How can a helical binder hold a surface where a few hydrophobic side chains lie among arginines, a lysine and polar amides? This site, on an Rrf2 family transcriptional regulator from Verrucomicrobiota, poses that problem, since polar groups that lose their water generally need new partners.

Target sequence: MRISRRAEYALRALLLIARDQEEKIHQIQELSERGNIPVKFLEQILLHLRNEGLLSSKRGVGGGYSLRKRPSDIAVLDIVELLDGPIAPLPCALERSADPCGCPDPLHCPLRPLMQQTREMIRDLFSSKTLQDLLDESRGEHALAFEI

The starting design is a 90-residue minibinder: DAELRRLFRRAARAFRRYLRRRGFRRSRRRTRRARRRRRERLLLEFAAFLDDYLEEQGVDEEELHRLMDLLVDRFERLLERRARRRRGRR

Co-folded model of the target and the binder:
């Protein structure tokens, strides 16, 4: 299991927007260049985030995107699950998994409790961190690494 | 440009298989708004799929970005043409 490229790129874009909130409006080309994200991929990511209520958009010359919520109100988990759906190290970790896990005895699978516990640990960590928390942690240590 | 068209056709076929494995639901009766949102989600899914697909083909990062832009744009135009044909049948 890994975080998808679309979730990774969404987080990069949101962190760039959150860092420079004084400008309020961020253009796609700027975000694409600073985040090293393919522009057409980023376009679809930003549209999805707007449709889900995280971003506002402005059309026309000088248009772009801005946050509709404070960075302190946006948990990392919110973004990851918005883009990728429920986090699960194996499908059996999901309470309502309809997909066969390939286990010979799914009702007595010894891996299922471990995978459920792993899922909850990941969810707990991601829900405990907001975009603001990530920005605050990076100010004293590192620049955003993906601005190369 | 014939190479780009061939790549698009291969990617689109692989994308269809990808969607079937994920159980992507087909539209039955939808409002105009719901159909628009479905197209937007489909574009996002295609872009995400294509990023992985091109990486598997051994495409380097710079070329991947260029091909992503070209192929996603082509897919978007395809979806727009299909939407226009549906309106024209009314």
């Amino acid at each position: 299991m890994r975080i998808s490229r679309r979730a990774e790129y969404a987080l990069r874009a949101l962190l760039l927007i959150a860092r420079d909130q004084e400008e309020k409006i961020h253009q796609i080309q700027e975000l694409s260049e600073r985040g090293n994200i393919p522009v057409k991929f980023l376009e679809q990511i930003l549209l999805h985030l707007r449709n889900e209520g995280l971003l506002s958009s402005k059309r026309g010359v000088g248009g772009g995107y801005s946050l509709r919520k404070r960075p302190s109100d946006i948990a990392v988990l919110d973004i990851v699950e918005l883009l990728d759906g429920p986090i699960a190290p194996l499908p059996c970790a999901l309470e309502r998994s309809a997909d066969p896990c390939g286990c010979p005895d799914p009702l007595h699978c010894p891996l299922r409790p471990l995978m459920q516990q792993t899922r909850e640990m990941i969810r707990d960590l991601f829900s405990s961190k907001t975009l603001q928390d990530l920005l605050d942690e990076s100010r004293g240590e590192h620049a955003l690494a993906f601005e190369i | 440009d014939a190479e780009l068209r061939r790549l698009f056709r291969r990617a689109a076929r692989a994308f269809r298989r990808y969607l079937r494995r994920r159980g992507f639901r087909r539209s039955r009766r939808r409002t105009r708004r719901a159909r628009r949102r479905r197209r937007e989600r489909l574009l996002l899914e295609f872009a995400a799929f294509l990023d992985d697909y091109l990486e598997e083909q051994g495409v380097d990062e710079e070329e991947l970005h260029r091909l992503m832009d070209l192929l996603v744009d082509r897919f978007e135009r395809l979806l727009e043409r299909r939407a226009r044909r549906r309106r024209g049948r009314r």

Binder helix 2 lies across target Arg5, Arg6 and the helix running through Phe41 to Asn51, while binder helix 3 meets the target from Asn36 to Phe41. All structures and outcomes here come from computational prediction, and real binding may differ. Each mutant is made from the current lead, the best design so far.

The first mutation is Glu40→Gln in helix 2, where the glutamate rests against target Leu47 and hydrogen bonds to target Asn51. Predicted binding with Glu40→Gln holds about level, and the starting design remains the lead. Glutamine keeps both contacts, which suggests that neither needs a negative charge.

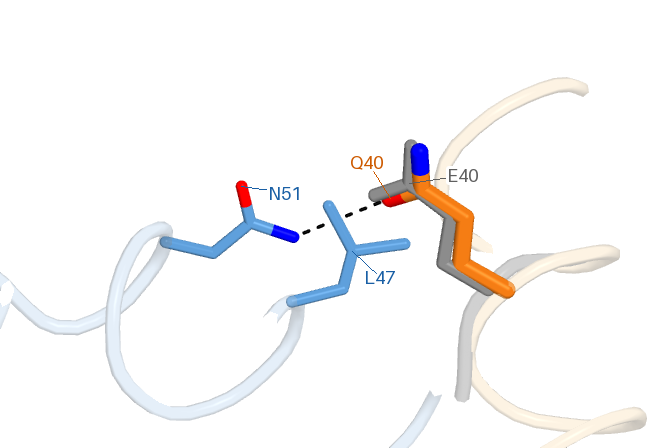
Glu40→Gln, with the old side chain in gray, the new one in orange, and target Leu47 and Asn51 in blue. Each close-up shows one of several predicted models, with close polar atoms joined by dashes; a bond that most other predictions lack is treated as absent in the text.

Glu40→Lys/Glu45→Leu/Ala48→Val/Asp69→Arg alters that position and three more. Glu45 forms a salt bridge with target Arg6, Ala48 touches target Arg6 and Phe41, and Asp69 hydrogen bonds to the backbone of target Val39 and Lys40. After these mutations, the computed affinity is far lower. The binder cannot be placed reliably, so its contacts are unknown. Trading three acids for two bases and a leucine plausibly hurts beside a positive surface, but no single mutation can be blamed.

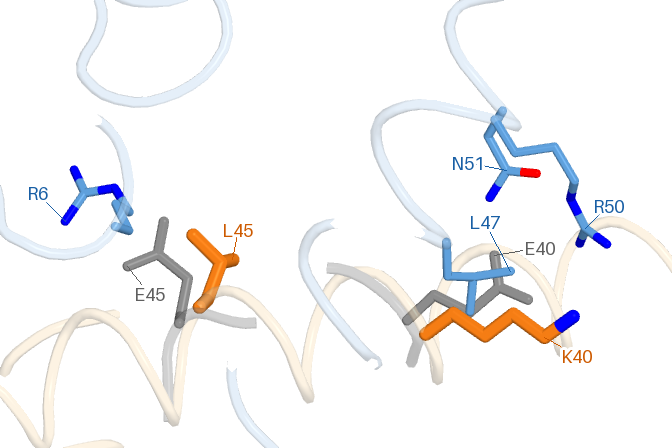
Glu40→Lys/Glu45→Leu with target Arg6, Leu47, Arg50 and Asn51.

Leu44→Val shortens a helix 2 side chain nestled against target Gln44, Ile45 and His48. Carrying it, the design is predicted to be a far weaker binder than the current lead. No dependable bound arrangement emerges. Valine branches closer to the backbone and is less suited to helices, so it probably cannot fill the space that leucine reaches.

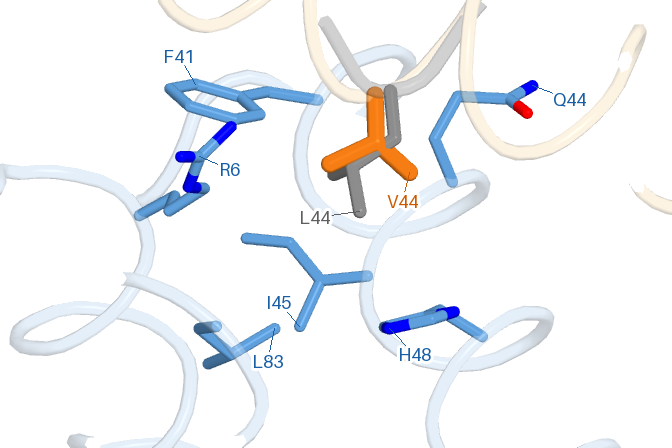
Leu44→Val among target Phe41, Gln44, Ile45 and His48.

Ala48→Gln puts a longer, polar side chain where a helix 2 methyl group meets target Arg6 and Phe41. Modelled binding with Ala48→Gln improves, and this mutant becomes the current lead. Glutamine retains the packing and adds hydrogen bonds to the backbone of target Arg5 and Arg6, while binder Leu44 gains contact with target Arg6. The amide likely helps by satisfying backbone groups that alanine leaves unpaired.

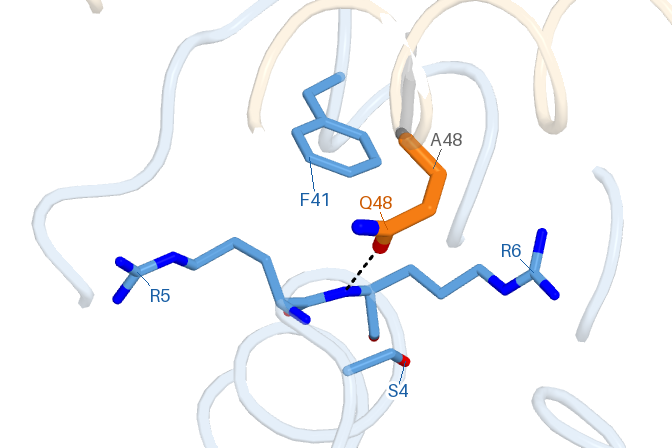
Ala48→Gln beside target Ser4, Arg5, Arg6 and Phe41.

Gln48→Leu replaces that backbone-bonding amide with a hydrocarbon of similar size. After the mutation, the expected affinity is far lower. Leucine touches target Ser4, Arg5, Arg6 and Phe41 but cannot make the hydrogen bonds, and a salt bridge that the lead has between binder Glu55 and target Arg2 disappears. Packing alone seems a poor substitute for polar pairing here.

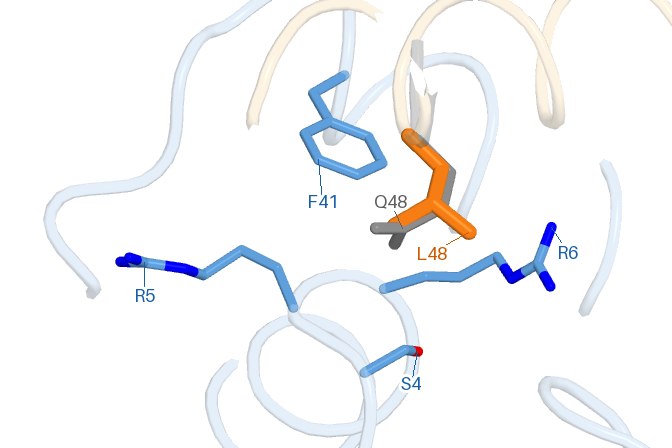
Gln48→Leu beside target Ser4, Arg5, Arg6 and Phe41.

Arg41→Trp/Ala47→Asn/Gln48→Lys/Asp69→Gly spans both contacting helices. In the lead, Arg41 hydrogen bonds to target His48 and sits near the like charge of target Arg6, Ala47 touches target Phe41, and Gln48 and Asp69 bond to the target's backbone. Carrying these mutations, the design is expected to bind far more weakly than the current lead. Its position on the target is uncertain. Replacing both backbone-bonding residues is a plausible cause, though the other mutations may contribute.

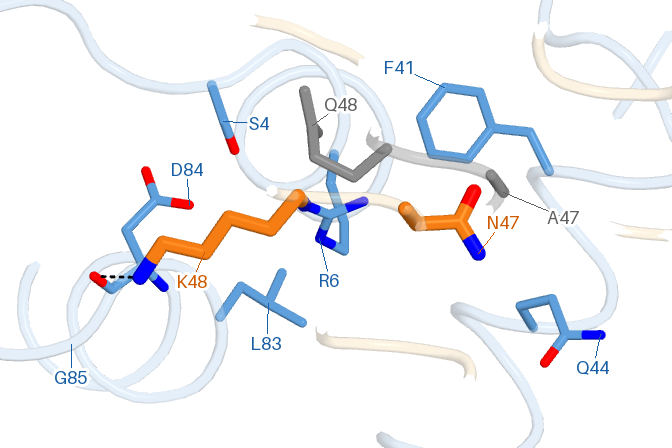
Gln48→Lys/Ala47→Asn with target Ser4, Arg6, Phe41 and Gln44.

Ala47→Val/Gln48→Met/Glu61→Tyr/Asp69→Glu changes two residues lying on target Phe41, along with Glu61, which hydrogen bonds to target Asn36, and the backbone-bonding Asp69. Predicted binding with this set worsens greatly, and there is no trustworthy complex to inspect. Methionine lacks glutamine's amide, and valine may crowd the target's aromatic ring, but the effects cannot be separated.

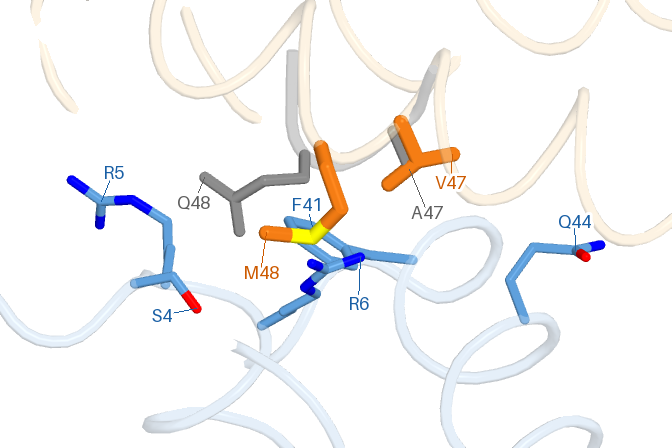
Gln48→Met/Ala47→Val with target Arg5, Arg6, Phe41 and Gln44.

Arg38→Gln/Glu40→His/Leu43→Ala/Glu45→Ser stays within helix 2. Arg38 has no consistent partner, while the others meet target Leu47 and Asn51, target Gln44, and target Arg6, respectively. After these mutations, the modelled affinity is lower. Binder His40 and Ala43 keep their packing, but the hydrogen bond to target Asn51 is gone and Ser45 only grazes target Arg6. Target Phe41 exchanges contact with binder Asp51 for binder Leu44, and binder Glu76 gains a hydrogen bond to target Gln44. The lost polar pairs may outweigh these gains.

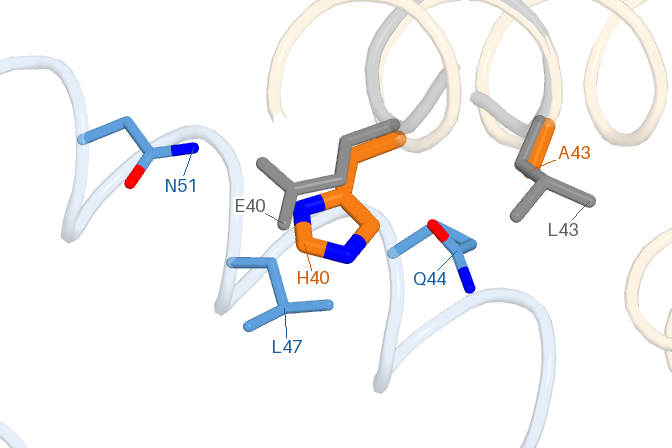
Glu40→His/Leu43→Ala with target Gln44, Leu47 and Asn51.

Next is Leu43→Phe/Glu55→Arg/His65→Gln/Asp73→Glu. Leu43 lies against target Gln44 and His65 against target Asn36 and Pro38, while Glu55 and Asp73 form salt bridges with target Arg2 and Lys40, respectively. This mutant is predicted to be a much weaker binder than the current lead. Arg55 hydrogen bonds to target Tyr9 but brings its charge close to target Arg5. Gln65 bonds to target Asn36 as binder Glu61 lets go of it. Both salt bridges are lost, and the charge reversal at position 55 is a reasonable suspect.

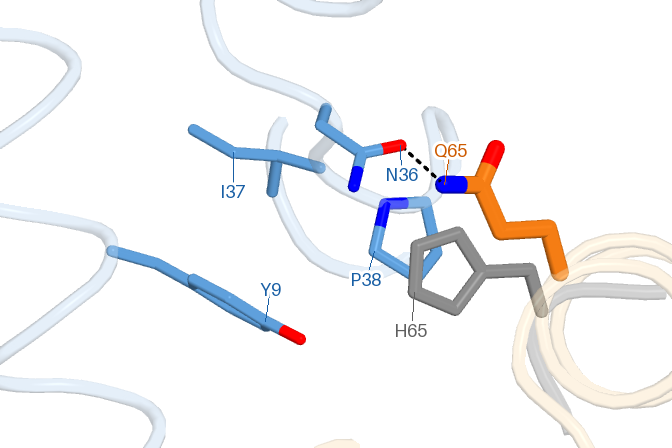
His65→Gln with target Tyr9, Asn36, Ile37 and Pro38.

Leu43→Phe alone enlarges the side chain facing target Gln44. Computed binding with Leu43→Phe worsens. The ring keeps that contact and binder Glu76 gains a hydrogen bond to the same glutamine, but binder Gln48 loses its bond to the backbone of target Arg5. The extra bulk may shift how helix 2 sits.

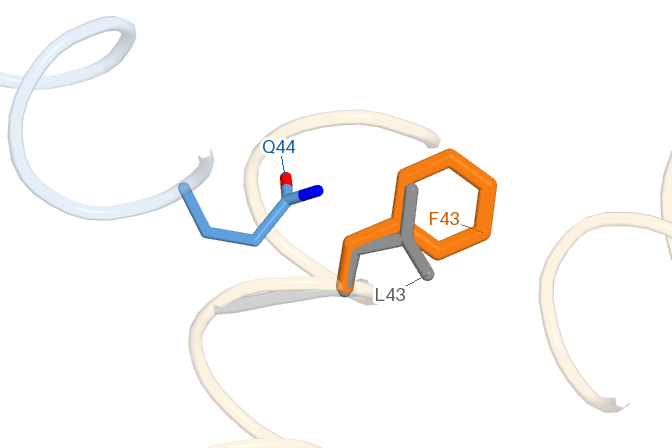
Leu43→Phe beside target Gln44.

Asp73→Glu alone lengthens the helix 3 acid paired with target Lys40. After the mutation, the predicted affinity is about the same, and the lead is unchanged. Glutamate hardly reaches the lysine, so this salt bridge appears to contribute little, as is common for pairs exposed to water.

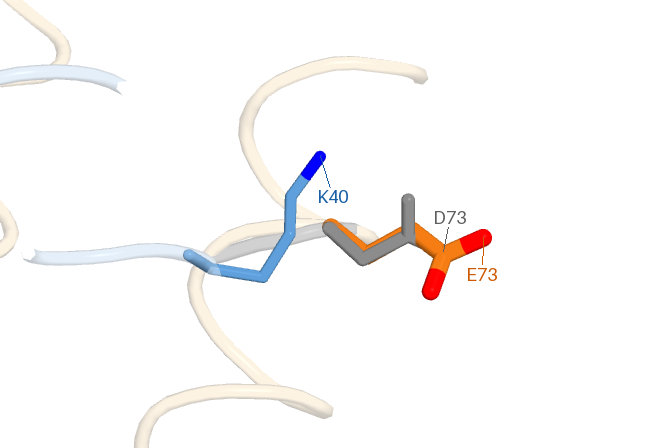
Asp73→Glu beside target Lys40.

Glu55→Asn puts a shorter, neutral residue in place of the helix 2 acid paired with target Arg2. Carrying it, the design is expected to bind more weakly than the current lead. Asparagine loses the salt bridge and only brushes target Arg5. Together with the earlier mutant containing Arg55, this suggests that a negative charge is useful here.

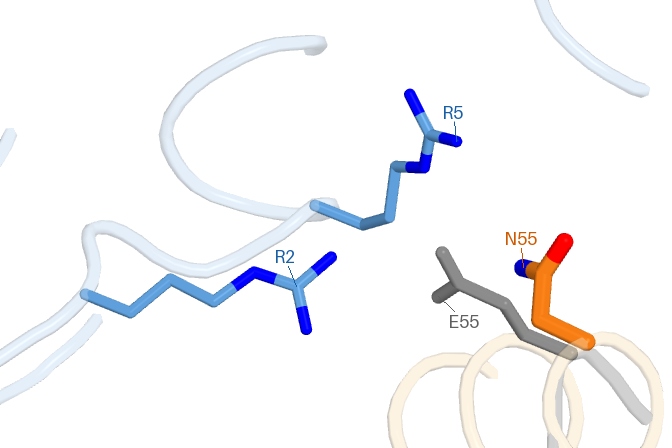
Glu55→Asn with target Arg2 and Arg5.

Glu40→Gln recurs, now in the lead containing Gln48, where the glutamate still meets target Leu47 and Asn51. Modelled binding with it holds roughly steady, and the mutation is not kept. Both contacts survive again, so acid and amide look interchangeable at this position.

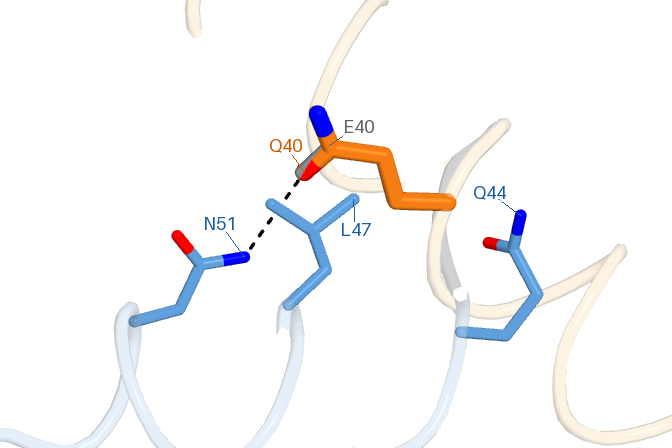
Glu40→Gln with target Gln44, Leu47 and Asn51.

Arg37→Ser trims a long helix 2 side chain that leans on target Asn51. After Arg37→Ser, the computed affinity is lower. Serine makes no lasting contact with the target, probably because it is too short, and its lower helix propensity may add to the cost.

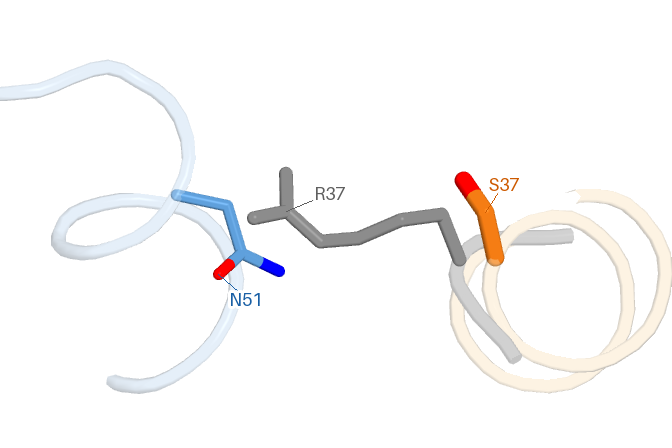
Arg37→Ser with target Asn51.

Met68→Ile changes the helix 3 residue covering target Pro38 and Phe41. Carrying it, the design is predicted to be a stronger binder than the current lead, which it replaces. Isoleucine touches the same pair. Binder Leu44 now reaches target Phe41, binder His65 hydrogen bonds to target Tyr9, and binder Asp69 meets target Pro38. The more compact, less flexible side chain may let its neighbors settle closer.

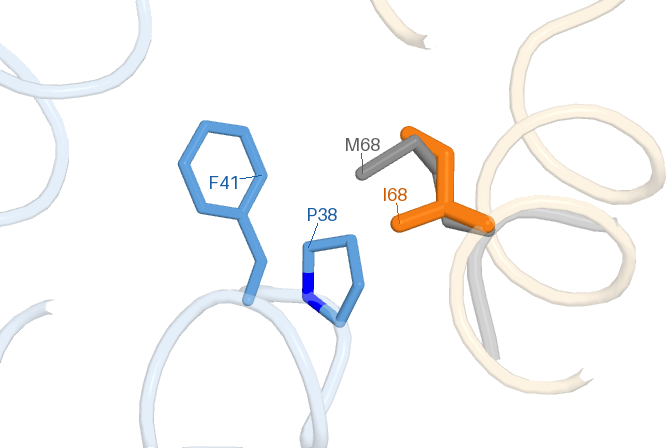
Met68→Ile beside target Pro38 and Phe41.

Glu45→Gln removes the charge from the helix 2 partner of target Arg6 while preserving its size. Predicted binding with Glu45→Gln worsens. Glutamine makes only a glancing contact with the arginine, which points to charge as the useful property at this position.

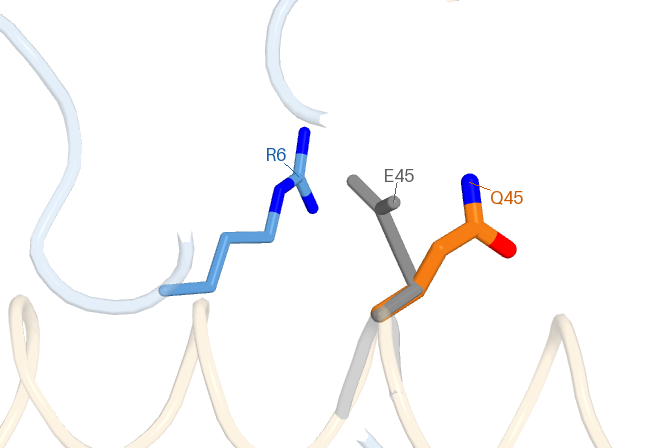
Glu45→Gln beside target Arg6.

Glu40→Gln/Glu45→Asp/Asp51→Ala/Asp69→Asn alters four acids. In the lead, Glu40 bonds to target Asn51, Glu45 pairs with target Arg6, Asp51 pairs with target Arg5 and touches target Phe41, and Asp69 bonds to the backbone of target Val39 and Lys40. After these mutations, the expected affinity is higher, and all four are carried forward. Gln40, Asp45 and Asn69 preserve their polar contacts, and Gln40 also rests on target Leu47. Ala51 scarcely meets the target, but binder Glu61 leaves target Asn36 to pair with target Arg5, possibly compensating. Binder Arg41 gains packing against target His48, while binder His65 loses its bond to target Tyr9. These contacts do not reveal which mutation brings the gain.

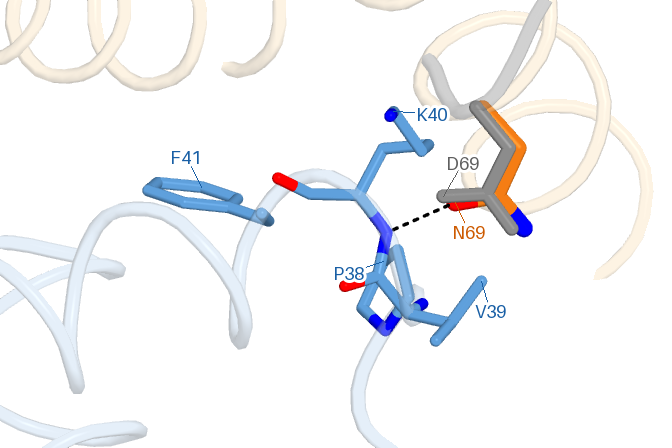
Asp69→Asn with target Pro38, Val39, Lys40 and Phe41.

The best design overall carries Glu40→Gln/Glu45→Asp/Ala48→Gln/Asp51→Ala/Met68→Ile/Asp69→Asn. It is predicted to bind far better than the starting design, and its interface is modelled with confidence.

Final sequence: DAELRRLFRRAARAFRRYLRRRGFRRSRRRTRRARRRRRQRLLLDFAQFLADYLEEQGVDEEELHRLINLLVDRFERLLERRARRRRGRR

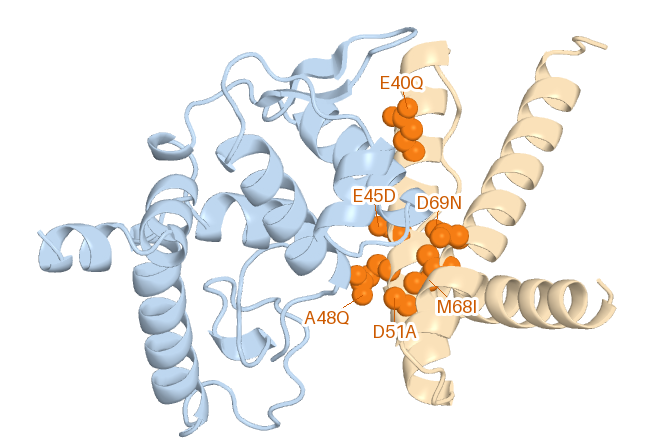
The whole final complex, with the target in pale blue, the binder in pale orange, and side chains that differ from the start as orange spheres.

Against this target, the predictions favor a closely fitted hydrophobic center around target Phe41, with leucine at binder position 44 and isoleucine at 68. Leucine is preferred to phenylalanine at 43. Binder Ala47 completes this center, though its replacements appear only in combined mutants. Beside the center, the predictions favor side chains that hydrogen bond to the target's backbone: glutamine at 48 for target Arg5 and Arg6 and, on less direct evidence, aspartate or asparagine at 69 for target Val39 and Lys40.

Charge appears to matter selectively. Acids are favored at binder positions 45 and 55, facing the target's arginines, whereas position 40 accepts an acid or an amide. The salt bridge from position 73 seems dispensable, as does that from 51 in a design where binder Glu61 takes over. Arginine is preferred to serine at 37 for reaching target Asn51. The predictions argue against shortening binder Leu44 to valine, making position 48 hydrophobic, adding bulk at 43, and removing the negative charge at 45 or 55.